Engineer: The starting design is a nanobody against an acylphosphatase from Hyphomicrobiales.

Target: MSDRSVHVVISGVVQGVGYRAWLSQLADAYELGGWVRNRLTGEVEAVLSGPSEVVAEVLRECHKGPRGARVSSVHVQESRHPVTSPFEVLDTN

Nanobody: QVQLVESGGGLVQAGGSLRLSCAASGFTTEPIPVAWYRQAPGKEREWVAAIFIKIGFTKYADSVKGRFTISRDNAKNTVYLQMNSLKPEDTAVYYCYVVSEGWYWGQGTQVTVSA

A model of the two together, with the target as the first chain:
Amino acid sequence: MSDRSVHVVISGVVQGVGYRAWLSQLADAYELGGWVRNRLTGEVEAVLSGPSEVVAEVLRECHKGPRGARVSSVHVQESRHPVTSPFEVLDTN
Amino acid sequence: QVQLVESGGGLVQAGGSLRLSCAASGFTTEPIPVAWYRQAPGKEREWVAAIFIKIGFTKYADSVKGRFTISRDNAKNTVYLQMNSLKPEDTAVYYCYVVSEGWYWGQGTQVTVSA
């Protein structure tokens, strides 16, 4: 199983609903690398790095998010720079 | 409402086996991972094993690899941790952990392995 790294921008009602914490908990349970942060413009931004099938599954779950989220879109771009564990929550930017 | 019920803990001699169960109910979306963590007295909680339900993929901490097996019962919302060749170092409270629409911990079940 090859590793994969993606940059993700999640839009909708996704801030103030525990999205970053939820994604962090999900990523930690599988020991994915990467990070998550809020954007000042209202999106949640993340990088997910790890086994390709797990990254794919986590991306599918990002369309649902935690209770309270209303995800309108998930924009995914493949990344050339894997980020190793542990998964981090970064400052709002 | 979400309920996680752990069972199967107990006292066992070194070299013995125990099977822990985690029965999950009340989720509005299917669990993504189900994981086992453990916490020994005076130590931080540590990850032990996980199963990713939709893809069936399992992963183990190095300290338990080859001795512990995580599995699920397809007919029930139950995940098992089969613990073989137990050592005193495995003594801990074992917690079931689930991520779905939120994240949830079970109450914990005590495992005590005597020399």

How does it sit?

Analyst: Mostly across two target helices. With each chain numbered sequentially, CDR3 meets target Trp22, Gln25 and loop residue Arg67, CDR1 covers Leu26, and CDR2 reaches Tyr30 and an acidic stretch from Glu53 to Glu61. All structures and effects here are computed, not measured. Each mutant is compared with the baseline, the best design so far.

Engineer: Binder Val99 rests against target Leu26. In what direction, if any, would V99A move binding?

Analyst: Sharply downward, by prediction. No reliable pose emerges; alanine is probably too small to cover that leucine.

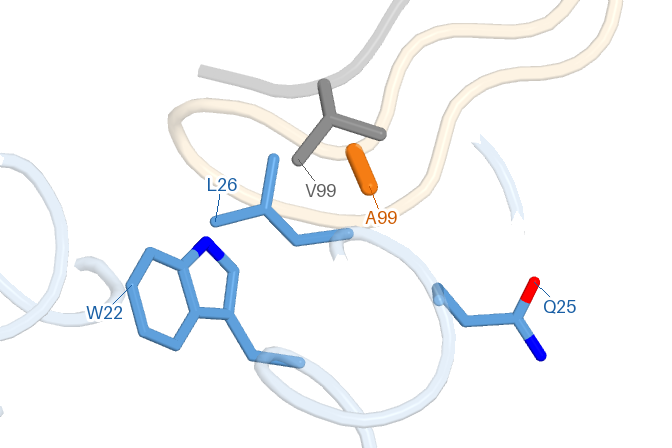
V99A near target Trp22, Gln25 and Leu26, with the old side chain gray, the new orange and the target blue. Throughout, dashed lines are the polar contacts of just the one model drawn; the discussion ignores those that don't recur across predictions.

Engineer: Binder Ala50 grazes target Ala29, while Lys54 meets target Glu57 and pairs with Glu61. Would A50Y with K54R hurt binding?

Analyst: No, likely no real effect. The tyrosine packs against target Tyr30 and hydrogen-bonds to its backbone; the arginine pairs with Glu57 but nears positive Arg60. Some CDR1 packing disappears, so gains and losses may cancel.

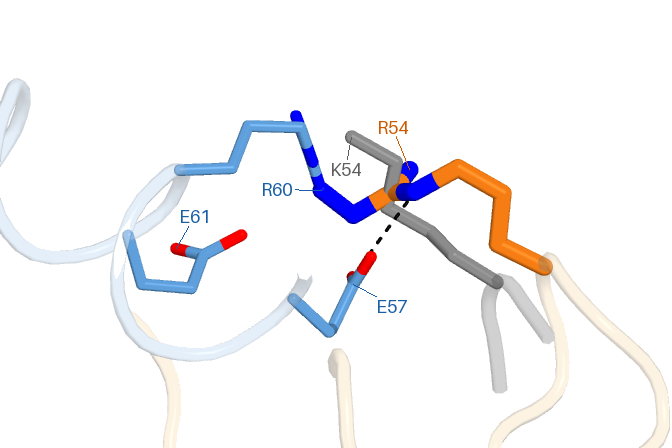
K54R near target Glu57, Arg60 and Glu61.

Engineer: Binder Glu101 holds target Arg67 by a salt bridge and a backbone hydrogen bond. Verdict on E101S plus V99F, again beside target Leu26?

Analyst: Predicted to be very detrimental, with no dependable pose. Phenylalanine may crowd the helix, and serine cannot supply the charge. Either could be responsible.

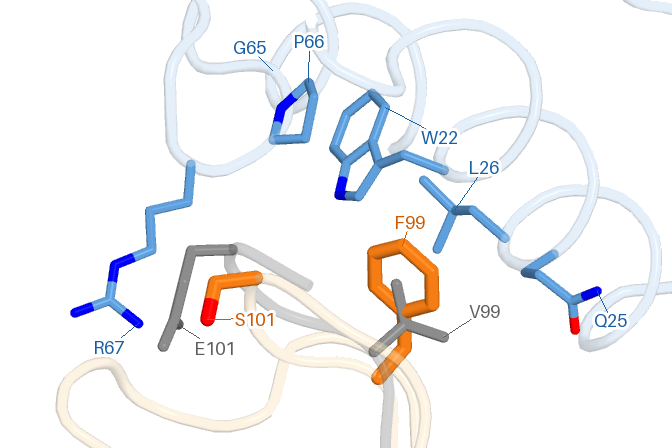
V99F and E101S near target Trp22, Leu26 and Arg67.

Engineer: Binder Phe57 touches target Met1, Tyr30 and Val54; Gly102 skims target Trp22. Which way would F57K with G102F move binding?

Analyst: Far downward in the prediction, and the pose is uncertain. Charge beside a nonpolar patch, or a ring replacing glycine, could be the cost.

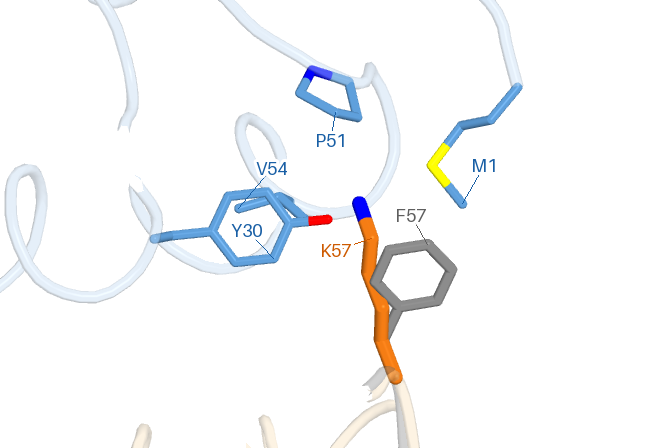
F57K, laid onto the earlier design's pose, near target Met1, Tyr30 and Val54.

Engineer: Binder Ile55 leans on target Glu53; Tyr97 hydrogen-bonds to target Gln25 and covers Ala29. Would I55P with Y97H hurt?

Analyst: Yes, it's predicted to hurt badly, leaving no trustworthy pose. Proline may distort CDR2, and histidine has less reach than tyrosine.

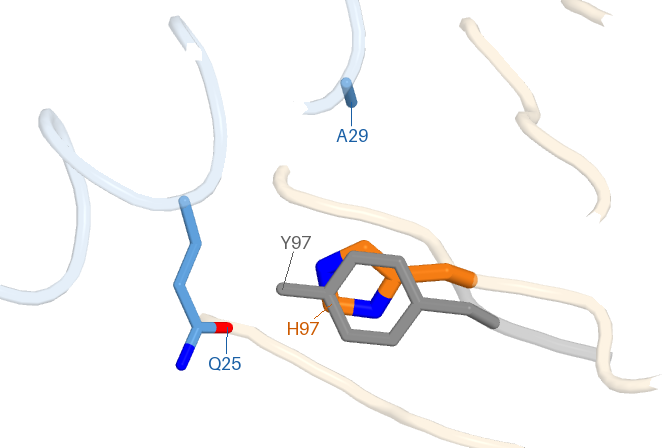
Y97H near target Gln25 and Ala29.

Engineer: Binder Gly56 has no steady contact. Verdict on G56S plus F57K, removing the ring from target Tyr30 and Val54?

Analyst: Strongly detrimental as modelled, without a settled pose. Both mutants carrying Lys57 fare poorly, which makes it suspect, though neither isolates it.

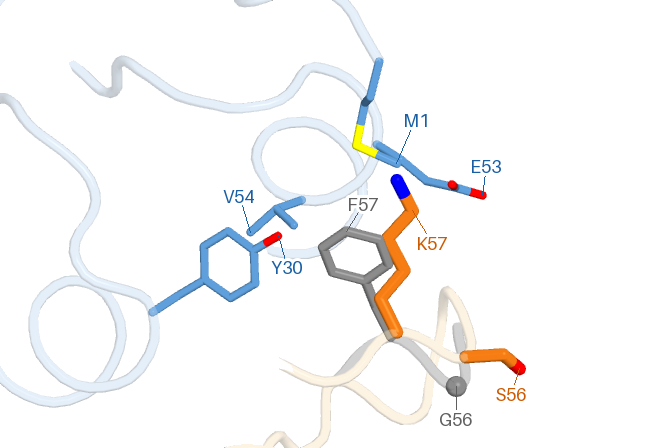
F57K and G56S, laid onto the earlier design's pose, near target Tyr30, Glu53 and Val54.

Engineer: Binder Trp103 lies against target Ala21, Trp22 and Gln25, and Lys54 pairs with target Glu61. Where would K54S with W103Y take binding?

Analyst: Downward, by prediction, with no clear pose. Losing the salt bridge may matter, but the replacements can't be separated here.

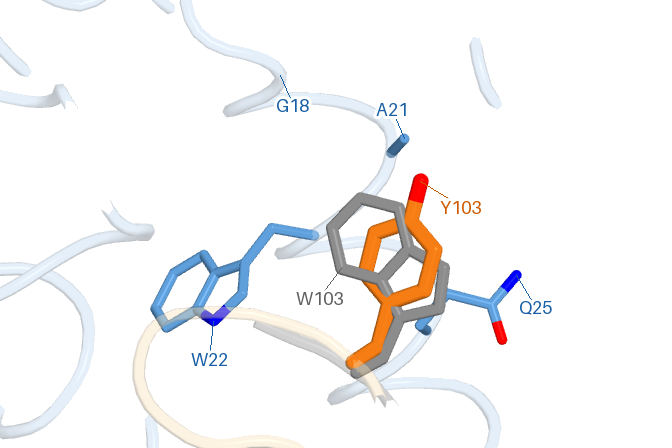
W103Y near target Ala21, Trp22 and Gln25.

Engineer: Binder Pro33 covers target Leu26 and Ala29, while Gly102 only brushes target Trp22. Would P33V with G102D hurt?

Analyst: No, it should help greatly, actually. Valine keeps those nonpolar contacts, and aspartate adds a salt bridge to target Arg67 beside the one from binder Glu101. That pairing is a plausible reason, though valine may contribute. This mutant becomes the baseline.

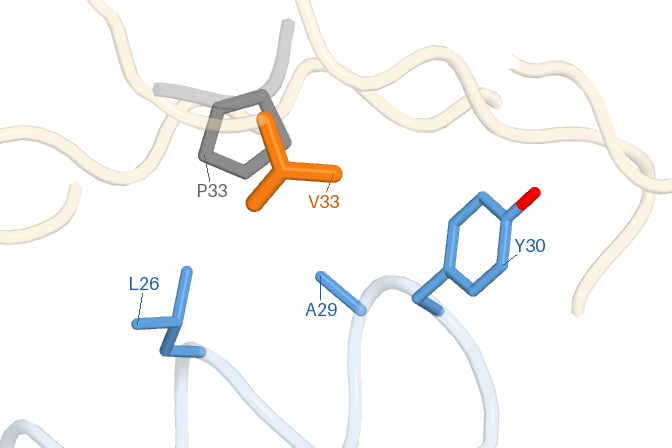
P33V near target Leu26, Ala29 and Tyr30.

Engineer: Binder Phe52 now touches target Leu26, Tyr30, Val54, Glu57 and Val58. Verdict on F52I plus W103Y, at the site facing target Ala21, Trp22 and Gln25?

Analyst: Beneficial in the prediction, and both carry forward. Isoleucine keeps target Tyr30, Val54 and Glu57; tyrosine keeps Trp22 and Gln25, and binder Tyr97 gains packing on Gln25. Smaller side chains may seat better, though contacts alone don't explain the gain.

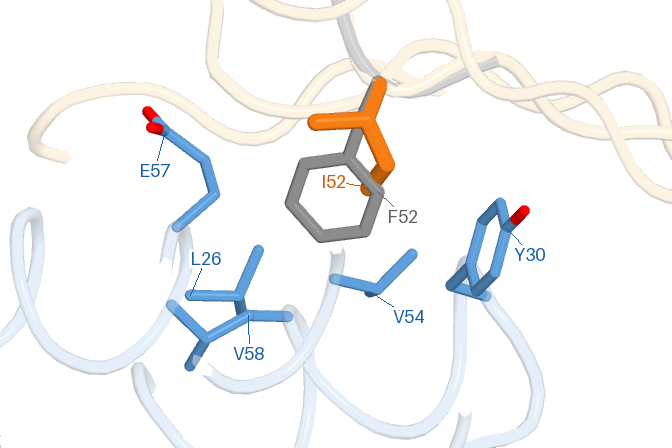
F52I near target Leu26, Tyr30, Val54, Glu57 and Val58.

Engineer: Binder Lys54 lies along target Glu57, and Tyr97 engages target Gln25 and Ala29. In what direction would K54R with Y97E move binding?

Analyst: Steeply downward, as computed. Arginine again pairs with target Glu57 near Arg60, while glutamate loses the hydrogen bond and most packing. Since K54R appeared in a neutral mutant, glutamate is the likelier cause.

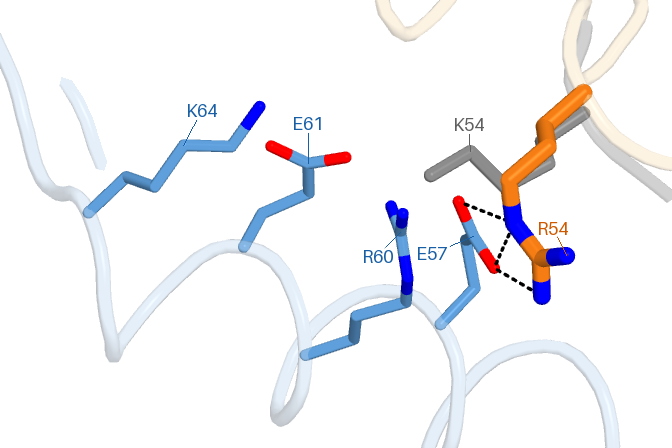
K54R near target Glu57, Arg60, Glu61 and Lys64.

Engineer: Binder Phe57 currently rests on target Glu53 and Val54. Would F57A hurt?

Analyst: No, it's expected to help, and it joins the baseline. Alanine hardly reaches those residues, but binder Ala35 now meets target Ala29. Removing bulk without adding lysine's charge may let the nanobody settle better.

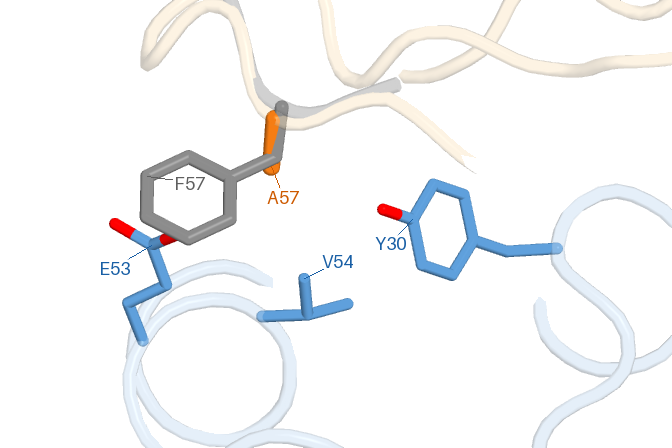
F57A near target Tyr30, Glu53 and Val54.

Engineer: Binder Thr58 has a backbone hydrogen bond to target Tyr30, and Tyr103 lies on target Trp22 and Gln25. Verdict on T58S with Y103N?

Analyst: Predicted neutral, so the baseline stands. Serine keeps the backbone bond. Asparagine leaves target Trp22 and hydrogen-bonds to Gln25 while binder Tyr97 loses its own bond there, apparently an even trade.

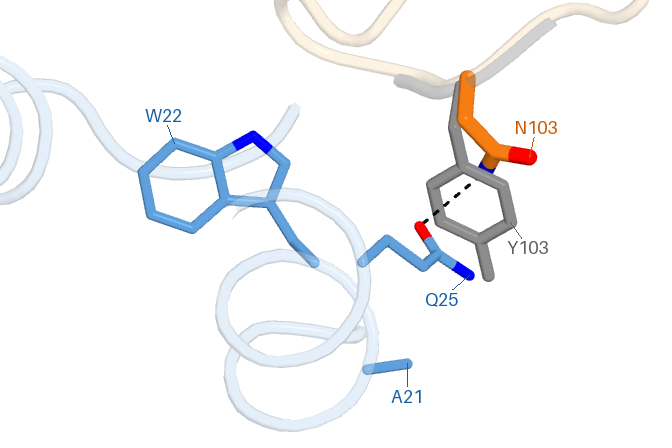
Y103N near target Ala21, Trp22 and Gln25.

Engineer: Binder Ile52 contacts target Tyr30, Val54 and Glu57; Tyr97 contacts target Gln25 and Ala29. Which way would I52L with Y97H move binding?

Analyst: Downward, in the model. Leucine keeps the same partners, and histidine still bonds to target Gln25 but leaves Ala29. That lost packing may explain it, though leucine's shape could matter too.

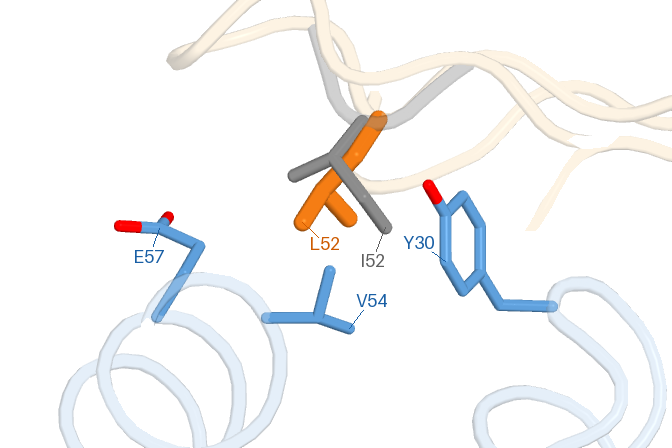
I52L near target Tyr30, Val54 and Glu57.

Engineer: Binder Ile55 sits against target Glu53 and Val54. Would I55L hurt?

Analyst: No, likely no real effect. Leucine adds contact with target Glu57 as binder Ile52 loses it, so similar side chains seem interchangeable here. Isoleucine stays.

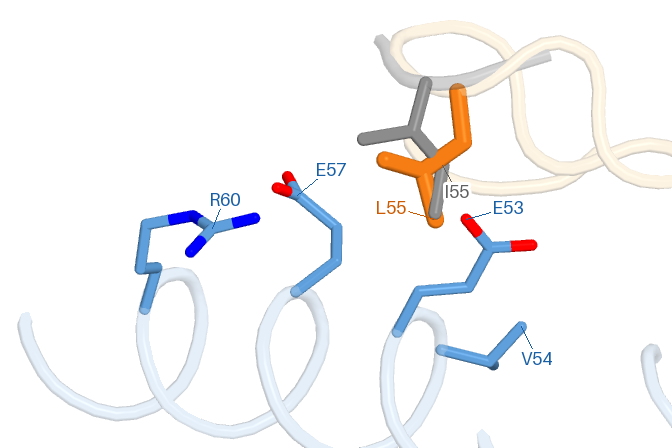
I55L near target Glu53, Val54, Glu57 and Arg60.

Engineer: Verdict on I55W, at that same site, plus Y103F, facing target Trp22 and Gln25?

Analyst: Heavily detrimental by prediction, with no convincing pose. Tryptophan may be too bulky, and phenylalanine lacks the polar group that tyrosine and asparagine offer. The blame can't be divided.

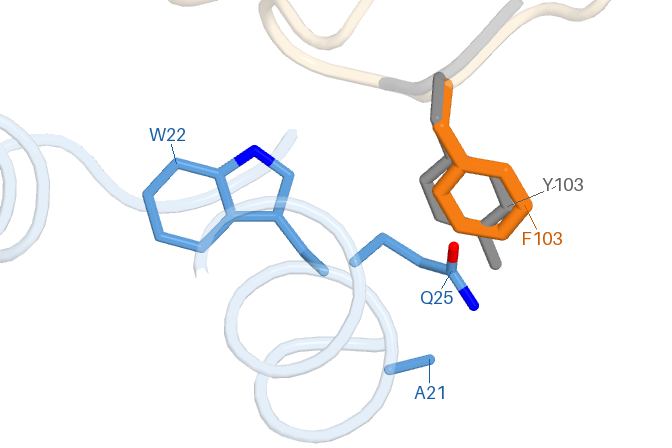
Y103F near target Ala21, Trp22 and Gln25.

Engineer: Binder Ile32 nestles against target Leu26 and Glu61. Where would I32R take binding?

Analyst: Far downward, as modelled. Arginine gains a salt bridge to target Glu61, but abandons Leu26 and approaches positive Lys64, while binder Val33 loses target Tyr30. The nonpolar packing seems worth more than the charge pair.

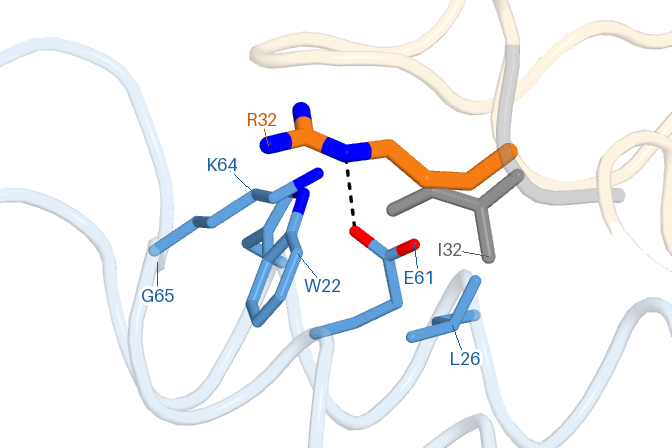
I32R near target Leu26, Glu61 and Lys64.

Engineer: Binder Lys59 touches target Tyr30 and hydrogen-bonds to the Glu31 backbone; Asp102 pairs with target Arg67. Would K59T with D102H hurt?

Analyst: Yes, it's predicted to hurt a lot. Threonine keeps only target Tyr30, and histidine merely skims Trp22. Both polar links vanish, and either loss could matter.

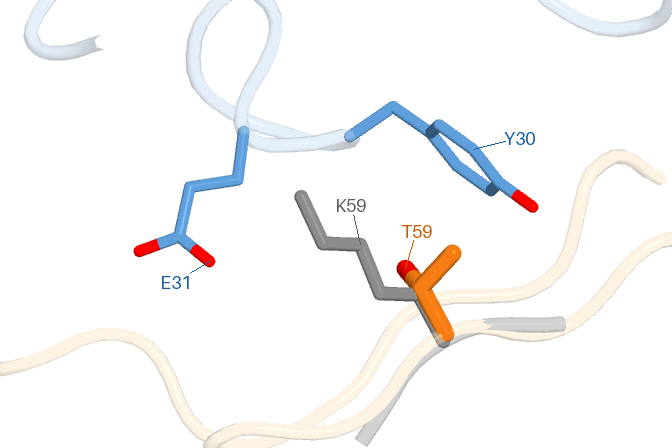
K59T near target Tyr30 and Glu31.

Engineer: Binder Ile32 covers target Leu26 and Glu61, while Ala57 just reaches target Tyr30, Glu53 and Val54. Verdict on I32K with A57G?

Analyst: Very detrimental in the prediction, with the pose unresolved. Lysine probably repeats arginine's problem, though glycine may also loosen CDR2.

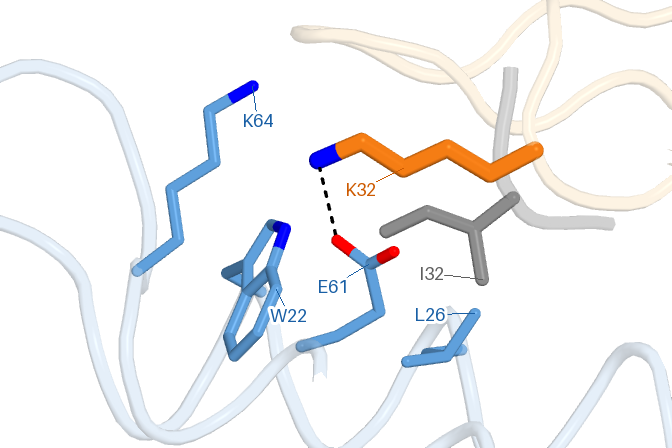
I32K near target Trp22, Leu26, Glu61 and Lys64.

Engineer: Which design comes out best?

Analyst: The one carrying P33V, F52I, F57A, G102D and W103Y. Its modelled interface is confident, and it is predicted to bind far better than the start.

Final sequence: QVQLVESGGGLVQAGGSLRLSCAASGFTTEPIVVAWYRQAPGKEREWVAAIIIKIGATKYADSVKGRFTISRDNAKNTVYLQMNSLKPEDTAVYYCYVVSEDYYWGQGTQVTVSA

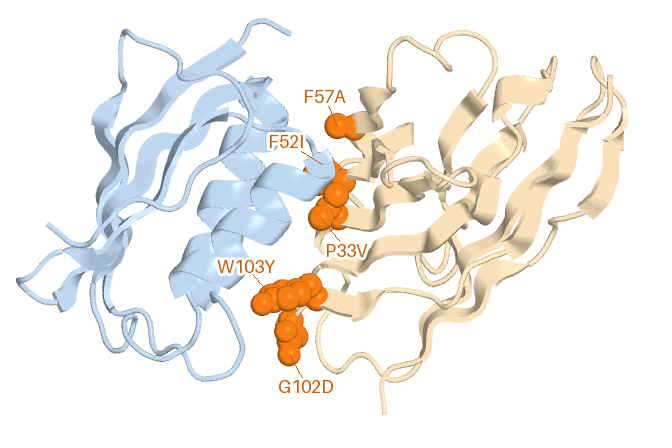
The final complex, target pale blue and binder pale orange, with side chains that differ from the start as orange spheres.

Engineer: So what does this target want from a binder?

Analyst: The predictions favor modest nonpolar side chains over target Leu26, Ala29, Tyr30 and Val54: binder Ile32, Val33, Val99 and Ile52, isoleucine or leucine at 55, and a small alanine at 57. They favor acidic binder residues at 101 and 102 facing target Arg67, Tyr97 against target Gln25 and Ala29, and Lys59 reaching the target's Glu31 backbone. Binder position 103 appears to accept tyrosine or asparagine beside target Gln25.

They disfavor positive charge at binder position 32 and shrinking Val99. With less certainty, because those replacements come in pairs, they also argue against a ring at 99, lysine at 57, proline or tryptophan at 55, histidine or glutamate at 97, and removing either acid that faces target Arg67.